Mutating a nanobody against a dioxygenase ferredoxin

The target was the ferredoxin component of the naphthalene 1,2-dioxygenase/salicylate 5-hydroxylase systems from Pseudomonadota.

Target sequence: MSNNWIEIINIDDIPEDDVIGVNVSGQNIALYKVDGEVFATDNLCTHGHALLSDGFLEDGEIECPLHQGRFCVKSGKAMSEPLTEDIKTYATRTEGNQVFLAMS

Starting nanobody, numbered sequentially along the chain: QVQLQESGGGLVQPGGSLRLSCAASGRTSSIYSYSWFRQAPGKEREFVAVATRISGEVFYADSVQGRFTVSRDDAKNTVYLQMNSLKPEDTAVYYCAIRQLTRHRLLDIYWGQGTQVTVSS

All structures and binding outcomes here were predicted by computer, not measured.

The first candidate changed the nanobody's valine 50 to leucine in CDR2 and arginine 105 to tyrosine in CDR3, and it ranked worse than the starting design. Val50 had rested against the target's Glu7 and Gln98, while Arg105 made a salt bridge with Asp18 and hydrogen bonds to the Gly21 and Ser53 backbones. The candidate could not be placed reliably, but losing that charge pair was one plausible cost.

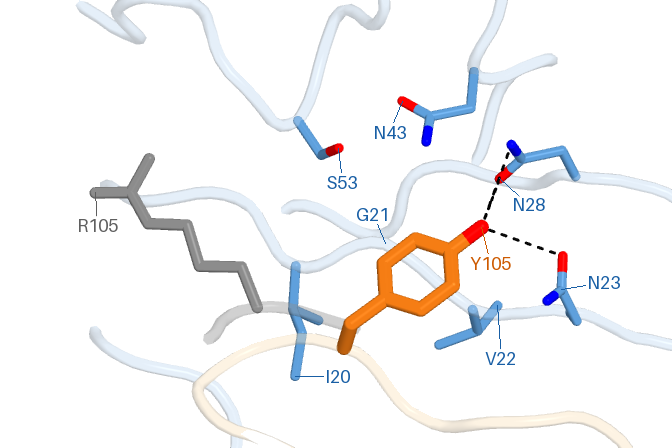
Arginine 105 to tyrosine near target Gly21 and Ser53, with the old side chain gray, the new one orange and target residues blue. These views use one predicted model apiece and draw its polar contacts as dashes; the text follows the consensus of the predictions, so the two can differ.

Phenylalanine 59 to leucine in CDR2, with isoleucine 109 to glycine in CDR3, greatly reduced predicted binding. Phe59 had lain against the target's Glu95, Gln98 and Phe100, and Ile109 against Val24. Both mutations removed nonpolar surface, which may have loosened the fit, although the new arrangement was uncertain.

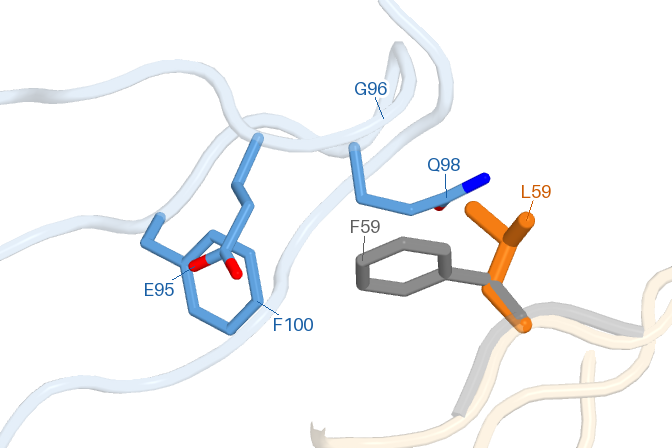
Phenylalanine 59 to leucine, overlaid on the earlier pose beside target Glu95, Gln98 and Phe100.

Tyrosine 32 to arginine in CDR1 and leucine 107 to proline in CDR3 together ranked far worse, with no dependable model of the complex. Tyr32 had touched target Ile9 and hydrogen-bonded to Asp13 and the Asn10 backbone. Leu107 had contacted target Ile9 and Val22 while pairing its backbone with Gly21 and Asn23. Proline lacks an amide hydrogen, so it probably suited that pairing poorly.

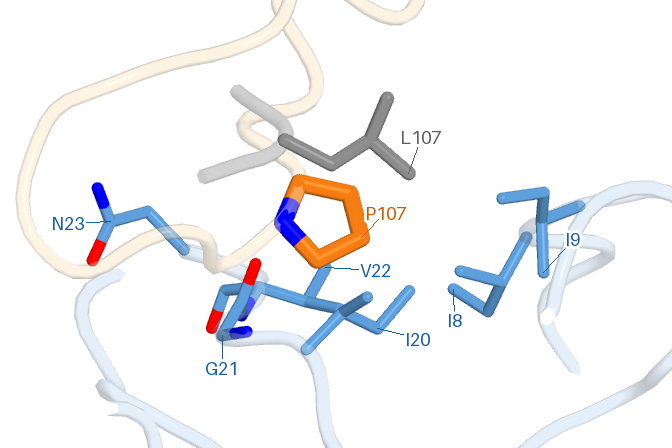
Leucine 107 to proline, overlaid on the earlier pose beside target Ile9 and Gly21 to Asn23.

Two CDR2 mutations, valine 50 to arginine and phenylalanine 59 to tyrosine, were computed to be highly unfavorable. No trustworthy pose emerged. A long, charged side chain may have fitted badly where valine met target Glu7 and Gln98, or the added hydroxyl may have disturbed ring packing near target Phe100.

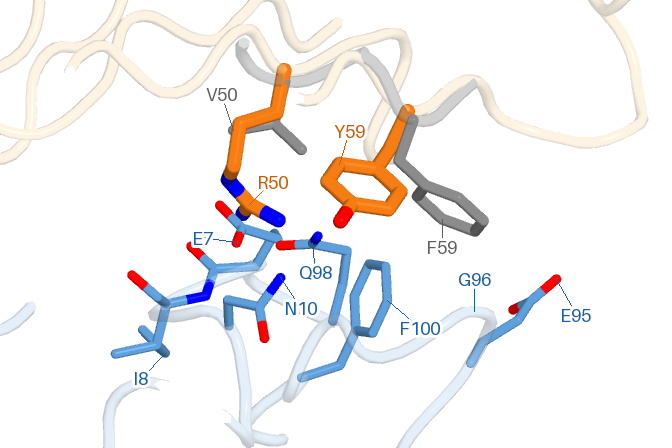
Valine 50 to arginine and phenylalanine 59 to tyrosine, overlaid on the earlier pose near target Glu7, Gln98 and Phe100.

With isoleucine 54 to glutamate in CDR2 and leucine 106 to phenylalanine in CDR3, predicted binding improved, and this candidate became the incumbent. Leu106 had touched only target Gly21, whereas the broader ring also covered Val22, Asn23 and Asn28. The binder's Arg99 and Ile109 gained contacts with target Asn23 too. Position 54, previously without a steady partner, now put a negative charge near target Asp13. The ring therefore seemed the likelier contributor, though neither mutation was tested alone.

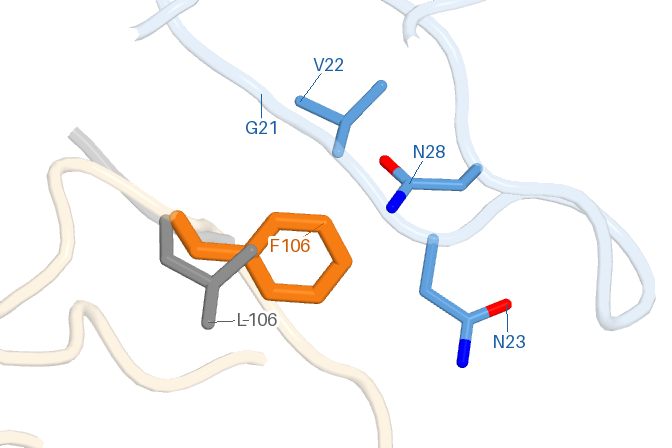
Leucine 106 to phenylalanine beside target Gly21, Val22, Asn23 and Asn28.

Valine 50 to leucine, paired with phenylalanine 106 to tyrosine, was expected to give a much weaker binder than the incumbent. Leu50 still met target Glu7 and Gln98, and Tyr106 kept the phenylalanine's partners. Both side chains grew slightly, but the contacts did not explain the loss.

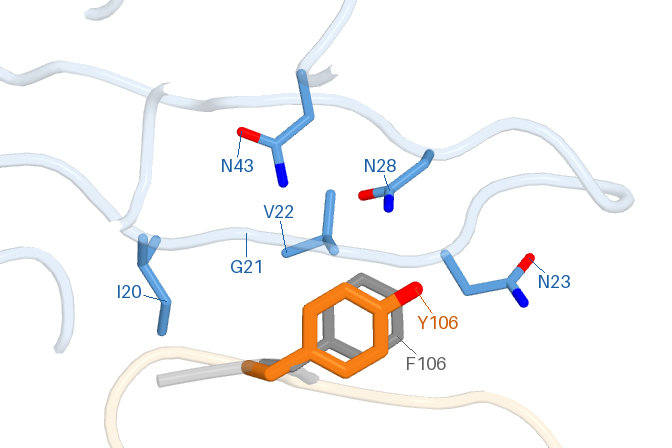
Phenylalanine 106 to tyrosine beside target Gly21, Val22, Asn23 and Asn28.

Threonine 52 to lysine in CDR2 and arginine 99 to valine in CDR3 ranked far better, and both were carried forward. Thr52 had only grazed target Asp13 and Gln98. Lysine's long, positive side chain formed a salt bridge with target Glu7 and hydrogen bonds with Asn10 and Gln98. Val99 gave up arginine's bonds to the target backbone at Glu7, Ile8 and Asn23. Nearby, the binder's Ile109 gained a backbone bond to target Asn23, while Asp108 lost its bond to that residue. The benefit could have come from the lysine, a resettled CDR3, or both.

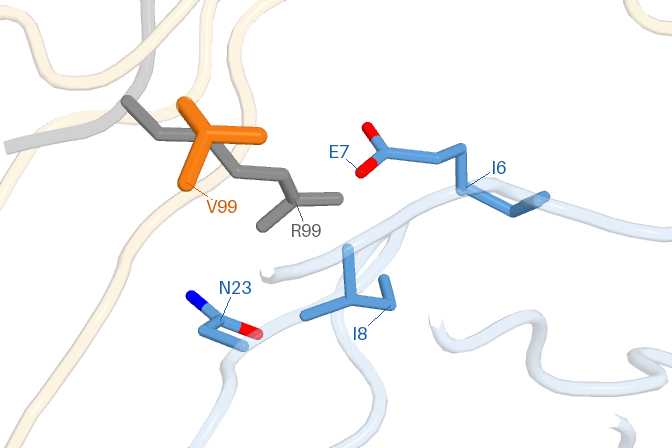
Arginine 99 to valine near target Glu7, Ile8 and Asn23.

Changing glutamate 57 to serine in CDR2 and aspartate 108 to tyrosine in CDR3 was expected to reduce affinity. The shorter serine lost glutamate's hydrogen bonds to target Asn10 and Gln98, and the binder's Phe59 lost contact with target Phe100. The bulky Tyr108 leaned on target Asn23, which aspartate had only brushed. Either mutation could have been responsible.

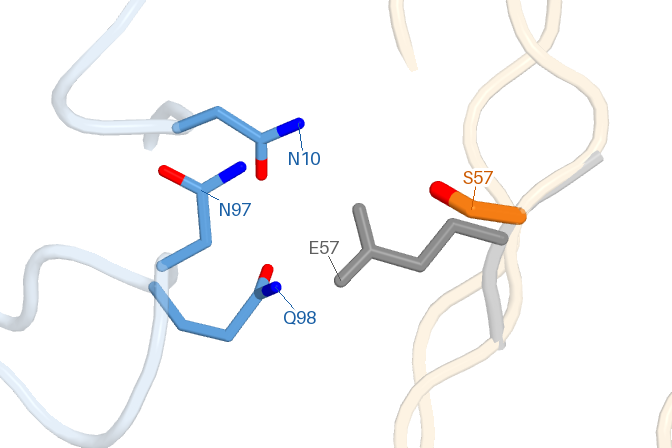
Glutamate 57 to serine near target Asn10, Asn97 and Gln98.

Tyrosine 32 to valine and phenylalanine 106 to methionine sharply reduced predicted binding, leaving the binder's placement uncertain. Valine has no hydroxyl to bond with target Asp13, and flexible methionine may have covered target Gly21 to Asn23 less well than a flat ring.

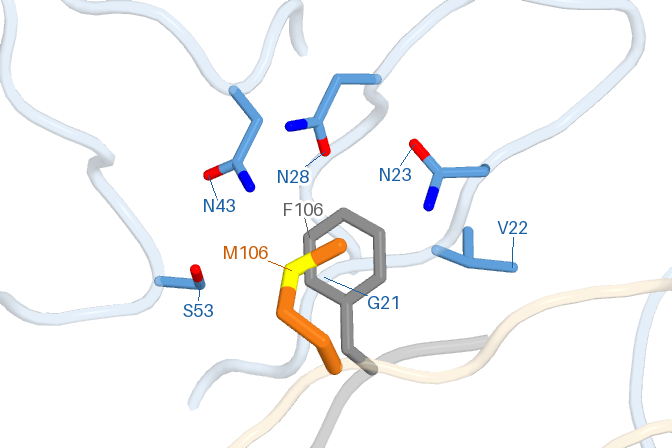
Phenylalanine 106 to methionine near target Gly21, Val22, Asn23 and Asn28.

Within CDR3, valine 99 to proline and arginine 105 to lysine ranked far worse, and no reliable complex was obtained. Val99 had made only glancing contact with target Glu7 and Ile8, so any harm from proline probably came through loop shape. Lysine kept the positive charge but lacked arginine's branched tip, which may have been needed to engage target Asp18 and the Val19 backbone at once.

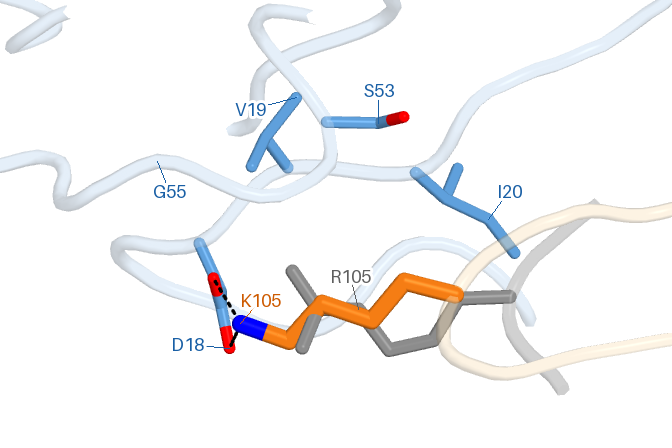
Arginine 105 to lysine near target Asp18, Val19 and Ser53.

Histidine 104 to proline and isoleucine 109 to leucine, both in CDR3, were computed to be favorable and joined the incumbent. Neither residue at 104 had a lasting target contact. Leu109 kept the backbone bond to target Asn23 but no longer lay against Val24, while the binder's Asp108 regained its hydrogen bond to Asn23. Proline may have steadied the loop, though the contacts offered only a partial explanation.

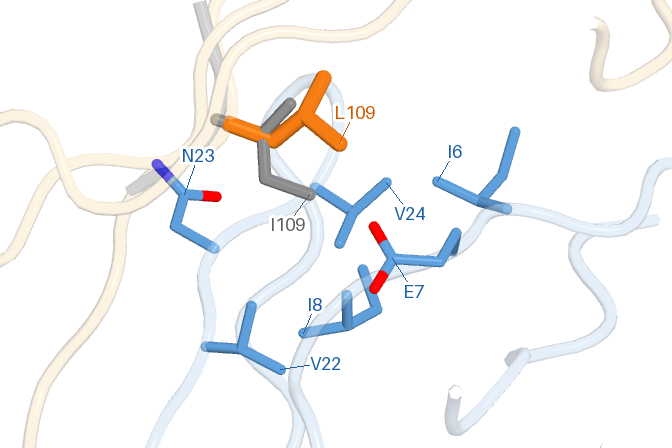
Isoleucine 109 to leucine near target Ile6, Asn23 and Val24.

A candidate combining valine 50 to isoleucine with phenylalanine 106 to isoleucine was expected to be a much weaker binder. Its pose was unresolved. The extra carbon at 50 may have crowded target Glu7, and a branched side chain at 106 may have lain less flat over target Gly21 to Asn23 than the ring had.

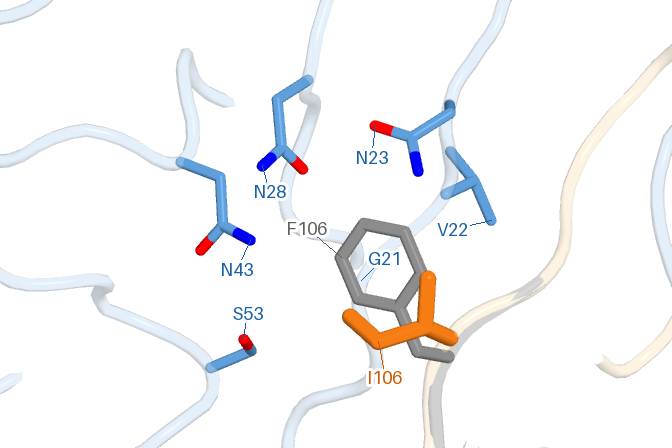
Phenylalanine 106 to isoleucine near target Gly21, Val22, Asn23 and Asn28.

With leucine 107 to lysine and leucine 109 to phenylalanine, predicted binding was greatly reduced. The complex could not be modelled with confidence, but lysine would have brought a charge against the target's nonpolar Ile9 and Val22. A ring at 109 might also have strained the backbone pairing with target Asn23.

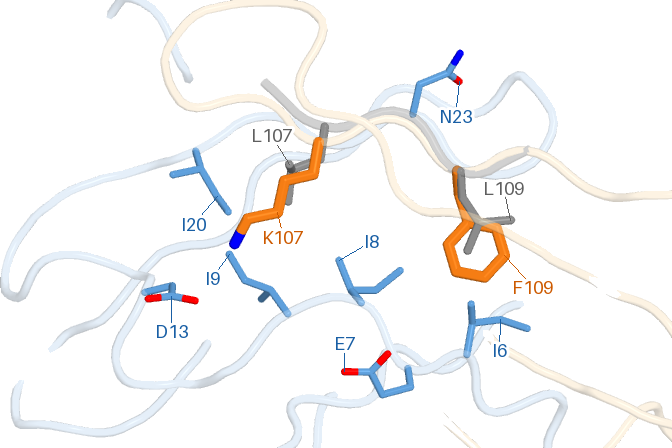
Leucine 107 to lysine and leucine 109 to phenylalanine, overlaid on the earlier pose near target Ile6, Ile9 and Asn23.

Serine 33 to tryptophan in CDR1, together with arginine 105 to leucine, was computed to be strongly unfavorable and yielded no settled arrangement. Ser33 had scarcely reached target Glu7, and there may have been little room for tryptophan. Leucine could replace neither arginine's salt bridge with target Asp18 nor its side-chain bond to the Ser53 backbone.

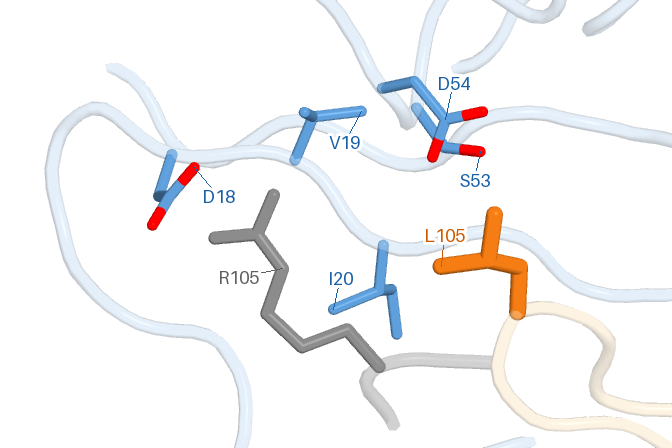
Arginine 105 to leucine, overlaid on the earlier pose near target Asp18, Val19 and Ser53.

Lysine 52 to glycine and phenylalanine 106 to tyrosine left predicted binding essentially unchanged, so the incumbent stayed. Glycine lost the bonds to target Glu7, Asn10 and Gln98. However, the binder's Arg53 formed a salt bridge with target Asp13, and Tyr106 hydrogen-bonded to target Asn28, perhaps offsetting the loss. Because tyrosine was tolerated here, suspicion for its earlier poor showing shifted toward the accompanying Leu50.

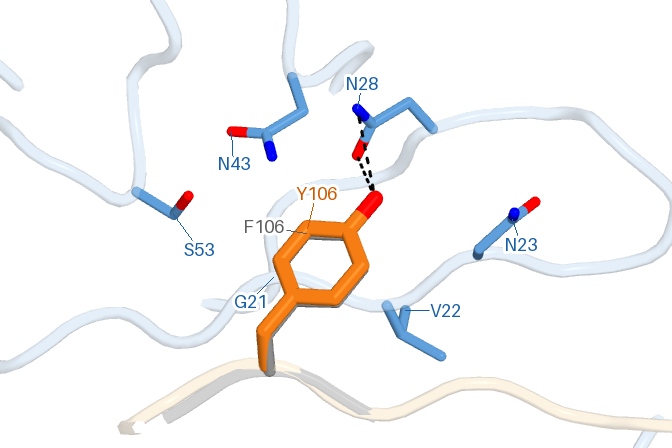
Phenylalanine 106 to tyrosine beside target Gly21, Asn23 and Asn28.

Lysine 52 to histidine, with phenylalanine 59 to isoleucine, ranked worse. His52 hydrogen-bonded to target Glu7 and Gln98 but made no salt bridge, and the binder's Glu57 lost its bonds to the target. Ile59 reached target Gln98 but not Glu95 or Phe100. Since even glycine had been accommodated at 52, the missing ring seemed the likelier cost.

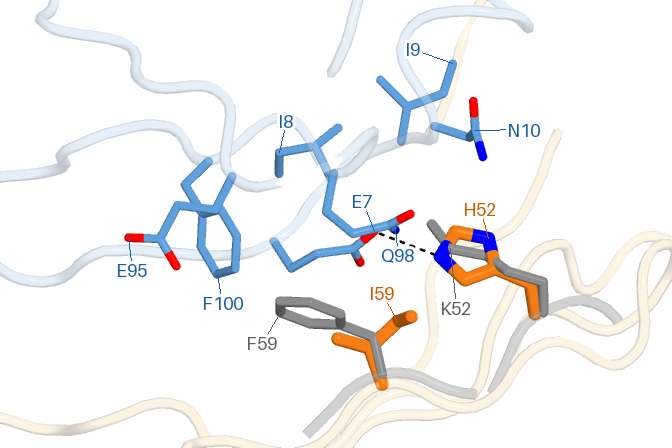
Lysine 52 to histidine and phenylalanine 59 to isoleucine near target Glu7, Asn10, Gln98 and Phe100.

Glutamate 57 to arginine, with arginine 103 to serine in CDR3, ranked about level with the incumbent and was not kept. Arg57 lost the bonds to target Asn10 and Gln98, and the binder's Lys52 lost its bond to Gln98. Ser103 gave up only a faint contact with target Leu51. This suggested that Glu57's bonds were dispensable, and that Tyr108 may have driven the earlier decline alongside Ser57.

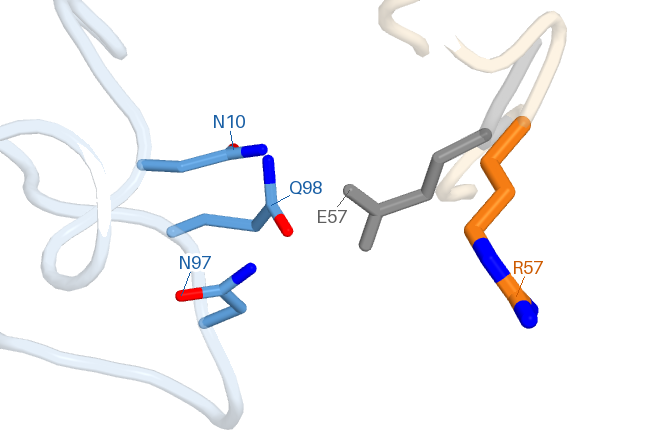
Glutamate 57 to arginine near target Asn10, Asn97 and Gln98.

The best design overall ranked far better than the start. It carried threonine 52 to lysine, isoleucine 54 to glutamate, arginine 99 to valine, histidine 104 to proline, leucine 106 to phenylalanine and isoleucine 109 to leucine.

Final nanobody: QVQLQESGGGLVQPGGSLRLSCAASGRTSSIYSYSWFRQAPGKEREFVAVAKRESGEVFYADSVQGRFTVSRDDAKNTVYLQMNSLKPEDTAVYYCAIVQLTRPRFLDLYWGQGTQVTVSS

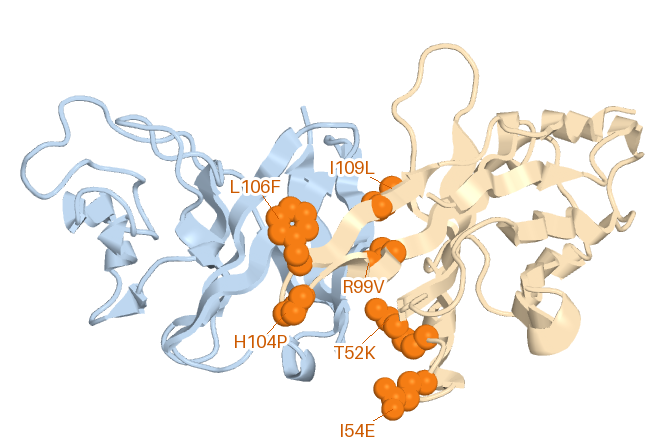
The final complex, with the target pale blue, the binder pale orange and side chains that differ from the start as orange spheres.

Mutations always came in pairs, so each position's preference remained an inference. The predictions favored a CDR3 whose backbone, at 105, 107 and 109, paired with the target's strand at Gly21 and Asn23. Along it, they favored arginine at 105 for target Asp18, an aromatic ring at 106 reaching toward target Asn28, and leucine at 107 against target Ile9 and Val22, accompanied by the binder's Val99, Pro104, Asp108 and Leu109.

Elsewhere, they favored tyrosine at 32 for target Ile9 and Asp13, a compact valine at 50 beside target Glu7, and phenylalanine at 59 against target Phe100. The binder's framework rings Phe37 and Trp111 covered target Ile6. Lysine at 52 complemented target Glu7, though positions 52, 57 and 103 appeared to allow some variation. The predictions weighed against enlarging 50, removing the rings at 32, 59 or 106, replacing Arg105, or putting a positive charge or proline at 107.